Biochemist: The target is an ORF6C domain-containing protein from an unclassified Clostridium, possibly just one domain of it.

Target: MSLIREAVEEIYSHIKRKTFKIFGEIRTAAYVKFCRDVQFDIDSQIKREYGVSSFWEFETEDLADVHDFIDCYTLTRYLDEKIRKEK

Starting antibody Fv: VH: QVQLQQSGPEDVKPGASVKISCKASGYDYLFVPTDDNWVKQSPGKGLEWLAHIDDFDLPLYNPSLKSRATLTVDKSSSTVYLELRSLTSEDSSVYYCARDVYLSPHDQKVYWGQGTTVTVSS VL: DIVMTQTPSSLPVSLGDQASISCRSSQSLLNLSIPALYEWYLQKPGQSPKLLIYKVSNRASGVPDRFSGSGSGTDFTLKISRVEAEDLGIYYCFQESAKGYTFGAGTKLELK

Co-folded model of the target and the binder:
């Protein structure tokens, strides 16, 4: 049937892993300053893409596509510029 | 309402170890970004940062600990532990846990435990 | 490796005064980590610290607008436009960097 809590936990875990990869998996000044901006941007883009206000609204059939979306996430122009300038 | 409850006072001998706990209660923060810090305050002195662990479970320690400390996390109980080994009288202090909770990139709240007094006496 | 120099160590005031507290981080000419973020905390006797300012200039929830933070590079300032009795205590600056975290030594805001 549904493992909805565990599925939601895995979405958040994937967002965290993706965020950390964007910063090169290293604790840098850019990471310290902007990691939360990136985390929340991924979260927001998923919600906008799928028209949901919460990850609890997803069905089991959606999960593979959501995880693919996270893998394909790229920084906005604004965040990319800010992160590059911070080193 | 979020509360951080720390374990009770410790009276120990030099060379011993202690393991201090910090348990969150109130709201479920499983799905929001958080950071945990441990802070030391010796009697009559200021604050000293000891250790940090973030959402990625990457610990970071103050070099002043000389590898005598270990952070561990029990996510199922929302509890963070700080173990301090090879204690000396210089470790006699109040130890605070603090949790940063991020509601948005620009909305940060910090919750503090009540402090745990560790006394190292000969 | 980052040292935070906080001045003054004691700041006697009358209620209604403006107060200003400064914090300066040490920097390396070559390879030292630069502080990424600065925060300010207030600790009253017998209490845990309380966050006032984060990310240099953002007031934490519930902090009155008489508190303001500013600064850049290695020099940062906390200002209180009109000191009230509840503002008395010890203020700490705090830096966050890739290499770690450091508190300043503290500034005691006290009545004259």
């Amino acid at each position: 049937m549904s493992l909805i809590r565990e599925a939601v936990e895995e979405i958040y875990s994937h967002i965290k892993r993706k965020t950390f990869k964007i910063f090169g998996e290293i604790r840098t000044a850019a990471y310290v300053k902007f990691c939360r901006d990136v985390q929340f941007d991924i979260d927001s883009q998923i919600k906008r893409e799928y028209g949901v206000s919460s990850f609890w609204e997803f069905e089991t059939e959606d999960l593979a596509d959501v995880h693919d979306f996270i893998d394909c996430y790229t920084l906005t122009r604004y965040l990319d510029e800010k992160i590059r300038k911070e080193k | 309402q979020v509360q951080l409850q720390q374990s009770g006072p410790e009276d120990v001998k030099p060379g011993a170890s202690v393991k201090i706990s910090c348990k969150a209660s109130g709201y479920d923060y499983l799905f929001v970004p958080t950071d945990d810090n441990w802070v030391k305050q010796s009697p009559g002195k200021g604050l000293e940062w000891l250790a940090h662990i973030d959402d990625f479970d990457l610990p970071l320690y103050n070099p002043s600990l000389k590898s005598r400390a270990t952070l561990t996390v029990d996510k199922s109980s929302s509890t963070v532990y700080l173990e301090l080994r090879s204690l000396t009288s210089e470790d006699s202090s109040v130890y605070y846990c603090a949790r940063d909770v991020y509601l948005s990139p620009h909305d940060q709240k910090v919750y503090w435990g009540q402090g745990t007094t560790v006394t190292v006496s000969s | 490796d980052i040292v935070m120099t906080q001045t003054p160590s004691s700041l006697p005031v009358s209620l209604g005064d403006q107060a200003s507290i400064s914090c300066r981080s040490s920097q390396s000419l070559l390879n030292l980590s630069i502080p990424a973020l600065y925060e300010w905390y207030l600790q009253k006797p017998g209490q845990s610290p309380k966050l006032l300012i984060y990310k240099v200039s953002n007031r934490a929830s519930g902090v009155p607008d008489r508190f303001s933070g500013s600064g850049s590079g290695t020099d940062f300032t906390l200002k209180i436009s009109r000191v009230e009795a509840e503002d008395l205590g010890i203020y700490y600056c705090f830096q966050e960097s890739a290499k770690g975290y450091t508190f300043g030594a503290g500034t005691k805001l006290e009545l004259k």

Where is the site?

Structural biologist: On a mostly helical surface mixing basic residues (K16, R27, R36) with aromatic ones (Y12, F20, F40). The structures are computed rather than measured, so every effect on binding is a prediction. Numbering is sequential along each chain; antibody residues carry VH or VL, and unprefixed ones are the target's.

Biochemist: What does VL A98L + VL Y101Q do?

Structural biologist: Both original residues hydrogen-bond to R27, and VL A98 also touches T28. The variant underperforms the starting template in silico. The leucine reaches T28 and A29, but both hydrogen bonds disappear. Leaving R27 without replacement partners may be the cost.

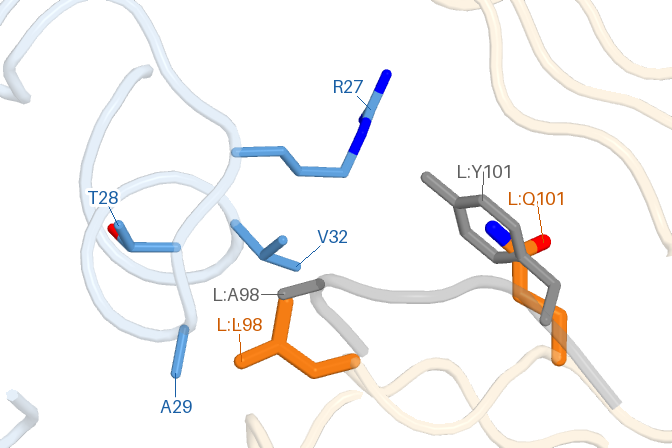
VL A98L + VL Y101Q near target R27, T28 and A29, with old side chains gray, new ones orange and target residues blue. Only one of the repeated predictions is pictured each time, with dashes for its possible hydrogen bonds; the discussion ignores those that don't recur across predictions.

Biochemist: And VH F56I + VL Y101M?

Structural biologist: VH F56 lies against K16, T19, F20 and Y31, while VL Y101 bonds to R27. This pair outperforms in silico and becomes the template. Isoleucine keeps K16 and F20, methionine only grazes R27, and VH D54 loses its bond to Y31. However, R27 gains a salt bridge from VL E96 and a backbone hydrogen bond from VL S97, which plausibly outweigh the losses. Neither mutation can be credited alone.

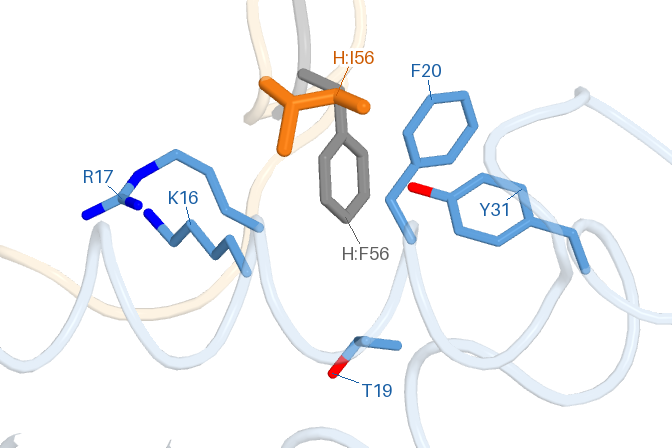
VH F56I beside target K16, T19, F20 and Y31.

Biochemist: What about VH V32D + VH T34F + VH I56R?

Structural biologist: The valine brushes K16, the threonine makes a backbone hydrogen bond to R36, and the isoleucine contacts K16 and F20. In silico, the variant underperforms severely. No reliable placement emerges, so contacts cannot explain it, though an arginine near K16 could be repelled.

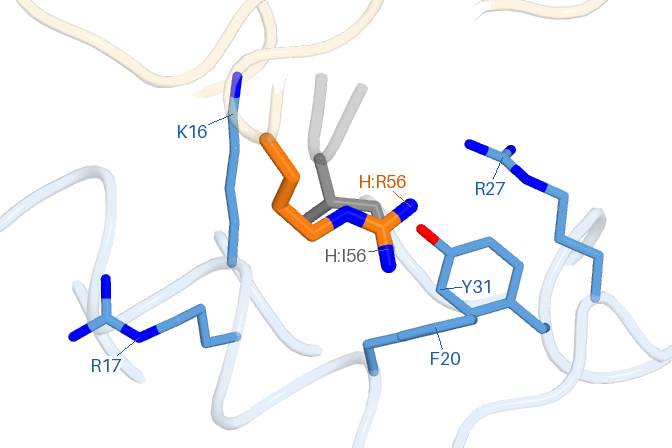
VH I56R with target K16, R17 and F20.

Biochemist: How does VH T34G + VH L60T + VL L37P fare?

Structural biologist: VH T34 bonds to R36, VH L60 rests on R27, and VL L37 covers V32 and K33. It falls far below the template in silico, with its position on the target uncertain. Glycine loosens a backbone and proline constrains one, so altered loop shapes are a possibility.

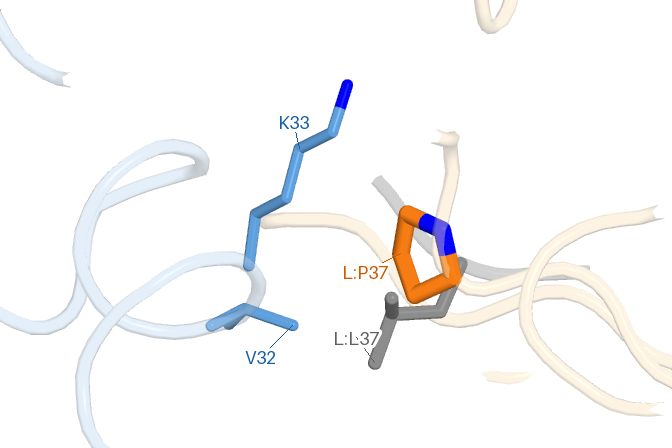
VL L37P near target V32 and K33, with the variant laid onto the earlier pose.

Biochemist: Take VH P33F + VL S33D + VL A36L.

Structural biologist: VH P33 touches R36, Q39 and F40, VL A36 touches A29 and V32, and VL S33 has no lasting contact. The combination outperforms in silico and is carried forward as the template. Phenylalanine keeps proline's partners and adds Y12, I15 and K16, while VH V32 gains a backbone bond to K16. The leucine picks up K33 as VL L37 releases it; the aspartate stays unengaged. Broader nonpolar packing probably helps, though no mutation is isolated.

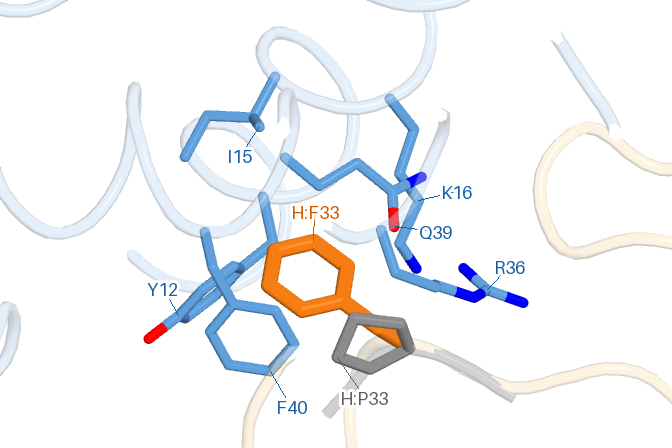
VH P33F among target Y12, I15, K16, R36, Q39 and F40.

Biochemist: What happens with VH F31L + VH L58K + VL L32S?

Structural biologist: VH L58 sits on F20. VL L32 has no stable contact, nor does VH F31 in this template, despite its starting contacts around Y12. The predicted result is level, so the template stays. The new leucine reaches V8, E9 and Y12, and lysine still meets F20, presumably through its hydrocarbon stem.

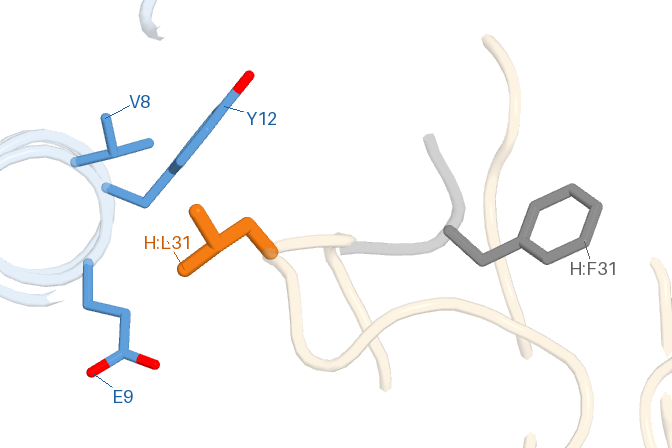
VH F31L near target V8, E9 and Y12, with the old binder laid onto the new pose.

Biochemist: And VH L30G + VH F31L?

Structural biologist: Neither original residue holds the target steadily in the template. The variant roughly ties in silico and is not kept. Glycine skims E9, Y12 and K16, and leucine contacts V8, E9, Y12 and W56. This patch seems to offer little net gain.

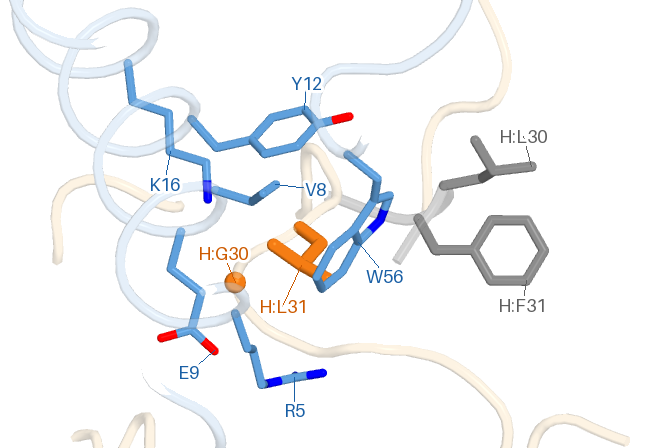
VH L30G + VH F31L near target E9, Y12 and W56, with the old binder laid onto the new pose.

Biochemist: What of VH D28S + VH I56L?

Structural biologist: VH D28 now lacks a steady partner, and VH I56 lies against K16 and F20. Computed performance hardly moves, and the template stands. Serine is also unengaged, while leucine keeps both contacts and adds R17, suggesting that either aliphatic shape fits.

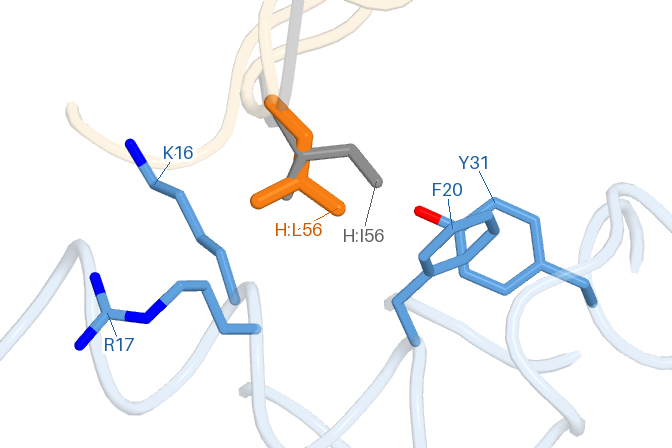
VH I56L beside target K16, R17 and F20.

Biochemist: How about VH F33K + VH L58F + VL L36T?

Structural biologist: VH F33 spans the surface between Y12 and F40, VH L58 meets F20, and VL L36 covers A29, V32 and K33. This set underperforms in silico. Lysine merely brushes K16, threonine loses A29, and the new phenylalanine retains F20. R36 loses its bond to VH T34, and the VH D55 salt bridge moves from R36 to K16. A positive charge probably substitutes poorly for a ring between two basic residues, although the other mutations may contribute.

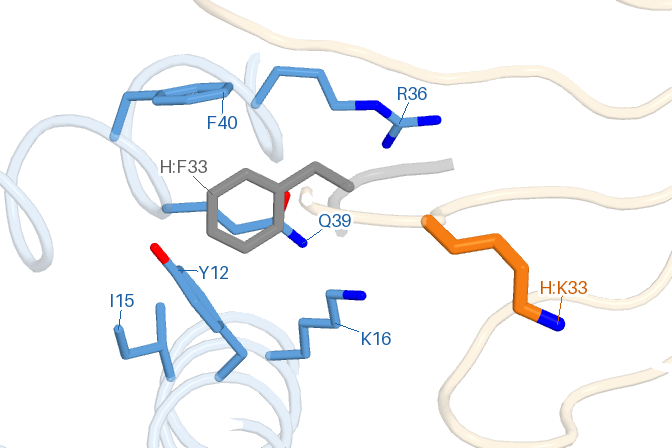
VH F33K among target Y12, K16, R36 and F40.

Biochemist: And VH T34G + VH I56L?

Structural biologist: Threonine provides a backbone bond to R36; isoleucine touches K16 and F20. The variant matches the template in silico without replacing it. Glycine only grazes R36, and leucine again adds R17. That bond appears dispensable here, which points toward VH L60T or VL L37P in the earlier glycine variant, although the template differed then.

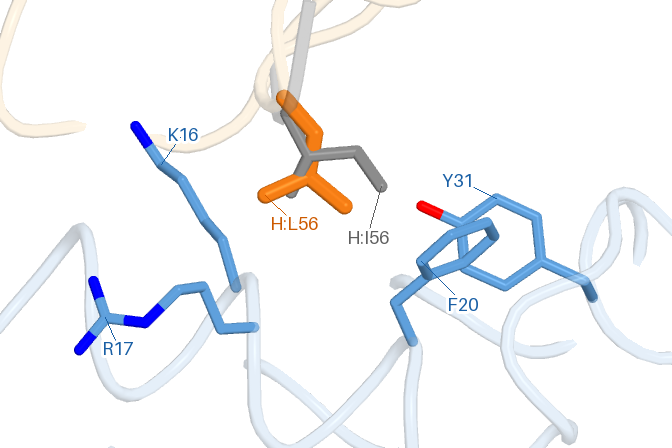
VH I56L with target K16, R17, F20 and Y31.

Biochemist: What does VH D55I + VH S104F + VL A98W give?

Structural biologist: VH D55 forms a salt bridge with R36, hydrogen-bonds to Q39 and touches K16. VH S104 skims F40, and VL A98 has a backbone bond to R27. The variant underperforms by a wide margin in silico. Isoleucine meets R36 and Q39 without polar bonds, and VH V32 and VH F33 both lose K16. The other two positions keep their contacts, with tryptophan adding T28, so removing the aspartate is the likeliest cause.

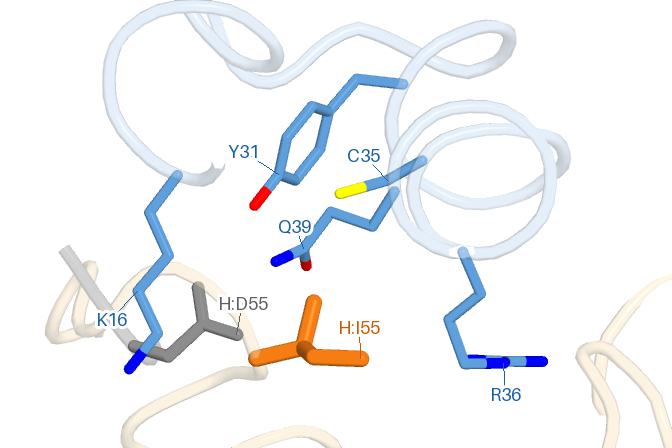
VH D55I near target K16, R36 and Q39.

Biochemist: Consider VH F31L + VL N31D.

Structural biologist: Both original residues lack persistent contacts. The prediction is essentially unchanged, and the template remains. Leucine settles against V8, E9, Y12 and W56, again without evident benefit, and aspartate finds no regular partner.

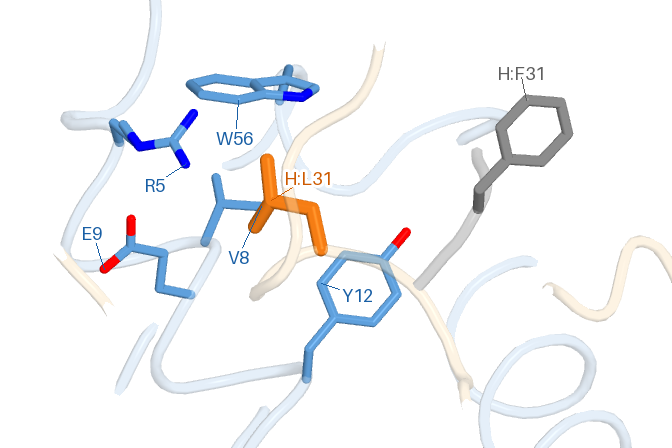
VH F31L beside target V8, Y12 and W56, with the old binder laid onto the new pose.

Biochemist: What about VH F33L + VH Y102M?

Structural biologist: Both rings contact R36 and F40, with VH F33 also reaching Y12, I15, K16 and Q39. In silico, this pair underperforms heavily. Leucine loses I15 and trades packing against R36 for a backbone bond. Methionine loses F40, and VH P105 releases R36 and D37. Flat rings may suit arginine and phenylalanine partners better, but the two mutations' effects cannot be separated.

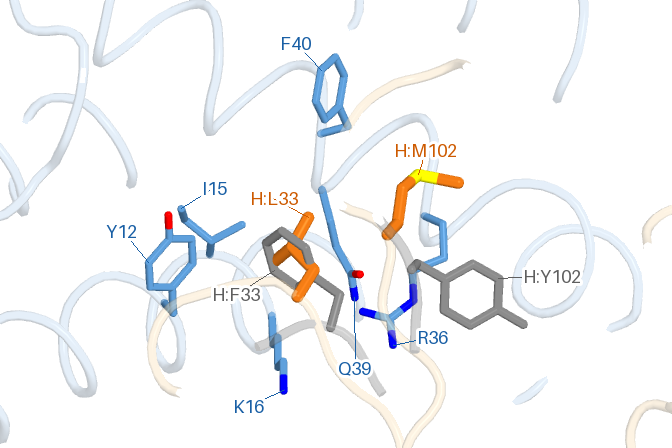
VH F33L + VH Y102M among target I15, R36 and F40.

Biochemist: And VH V32P + VH L60E + VH Y102H?

Structural biologist: VH V32 touches Y12 and has a backbone bond to K16, VH L60 rests on R27, and VH Y102 meets R36 and F40. The variant greatly underperforms in silico. The antibody shifts: proline loses the K16 bond, glutamate makes no lasting contact, and VH F33 and VH T34 let go of R36. Histidine keeps both partners and hydrogen-bonds to R36. Proline, which lacks an amide hydrogen, may disturb the loop, though losing the leucine could also matter.

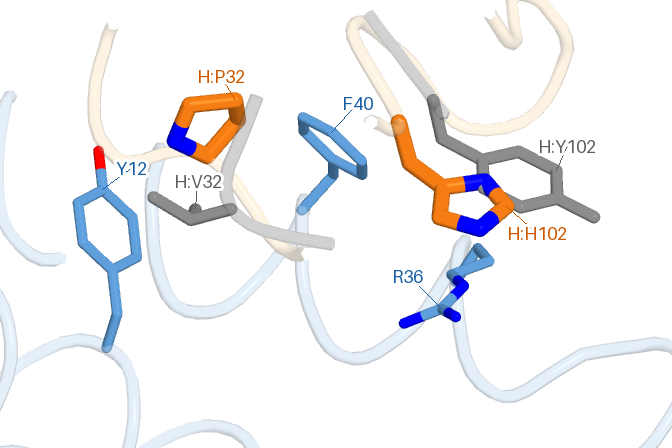
VH V32P + VH Y102H near target Y12, R36 and F40.

Biochemist: How does VH F31L + VL L32S do?

Structural biologist: Neither original side chain engages the target consistently. The variant comes out about even in silico and is not adopted. Leucine again contacts V8, E9, Y12 and W56, serine stays free, and VH P105 loses R36. Extra contacts evidently need not improve a design.

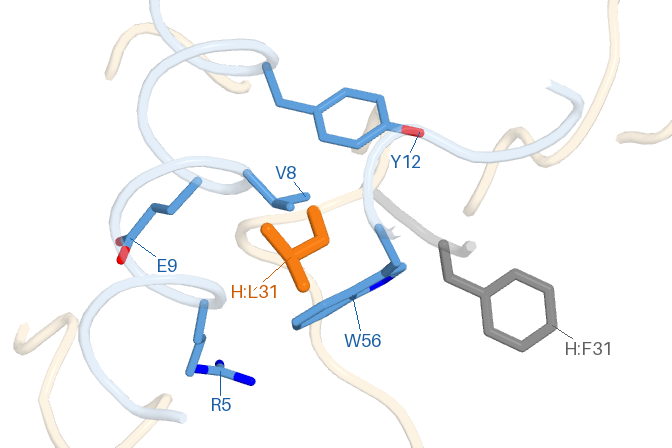
VH F31L near target V8, E9, Y12 and W56, with the old binder laid onto the new pose.

Biochemist: Which design is best overall?

Structural biologist: The one carrying VH P33F + VH F56I + VL S33D + VL A36L + VL Y101M. It far outperforms the start in silico, with a confidently predicted interface.

Final Fv: VH: QVQLQQSGPEDVKPGASVKISCKASGYDYLFVFTDDNWVKQSPGKGLEWLAHIDDIDLPLYNPSLKSRATLTVDKSSSTVYLELRSLTSEDSSVYYCARDVYLSPHDQKVYWGQGTTVTVSS VL: DIVMTQTPSSLPVSLGDQASISCRSSQSLLNLDIPLLYEWYLQKPGQSPKLLIYKVSNRASGVPDRFSGSGSGTDFTLKISRVEAEDLGIYYCFQESAKGMTFGAGTKLELK

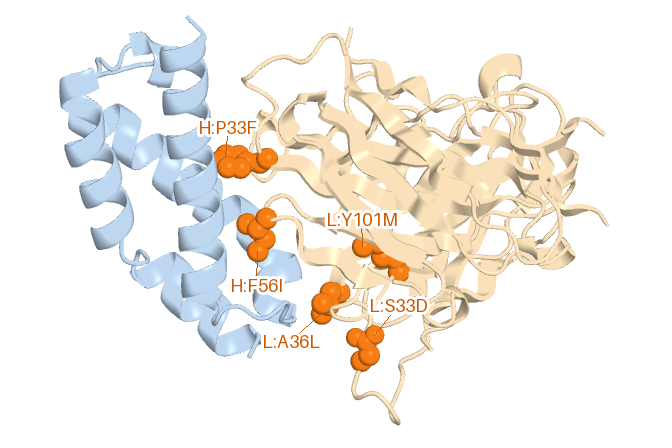
The final complex, with the target pale blue, the binder pale orange and side chains that differ from the start as orange spheres.

Biochemist: So what does this target want from a binder?

Structural biologist: The predictions favor surrounding R36 with acids at VH D35 and VH D55, and with aromatic rings at VH F33 and VH Y102 that also reach F40. They favor aliphatic packing from VH I56 against K16 and F20, and from VL L36 and VL L37 around V32. R27 is served by the acid VL E96, backbone bonds from VL S97 and VL A98, and nonpolar contact from VH L60.

VH positions 28, 30 and 31 tolerate the changes tried without predicted gain. Because mutations come in groups, the cautions are inferences: avoid positive charge at VH 33 or 56, proline at VH 32 or VL 37, a nonpolar replacement for VH D55, and removing both rings beside R36.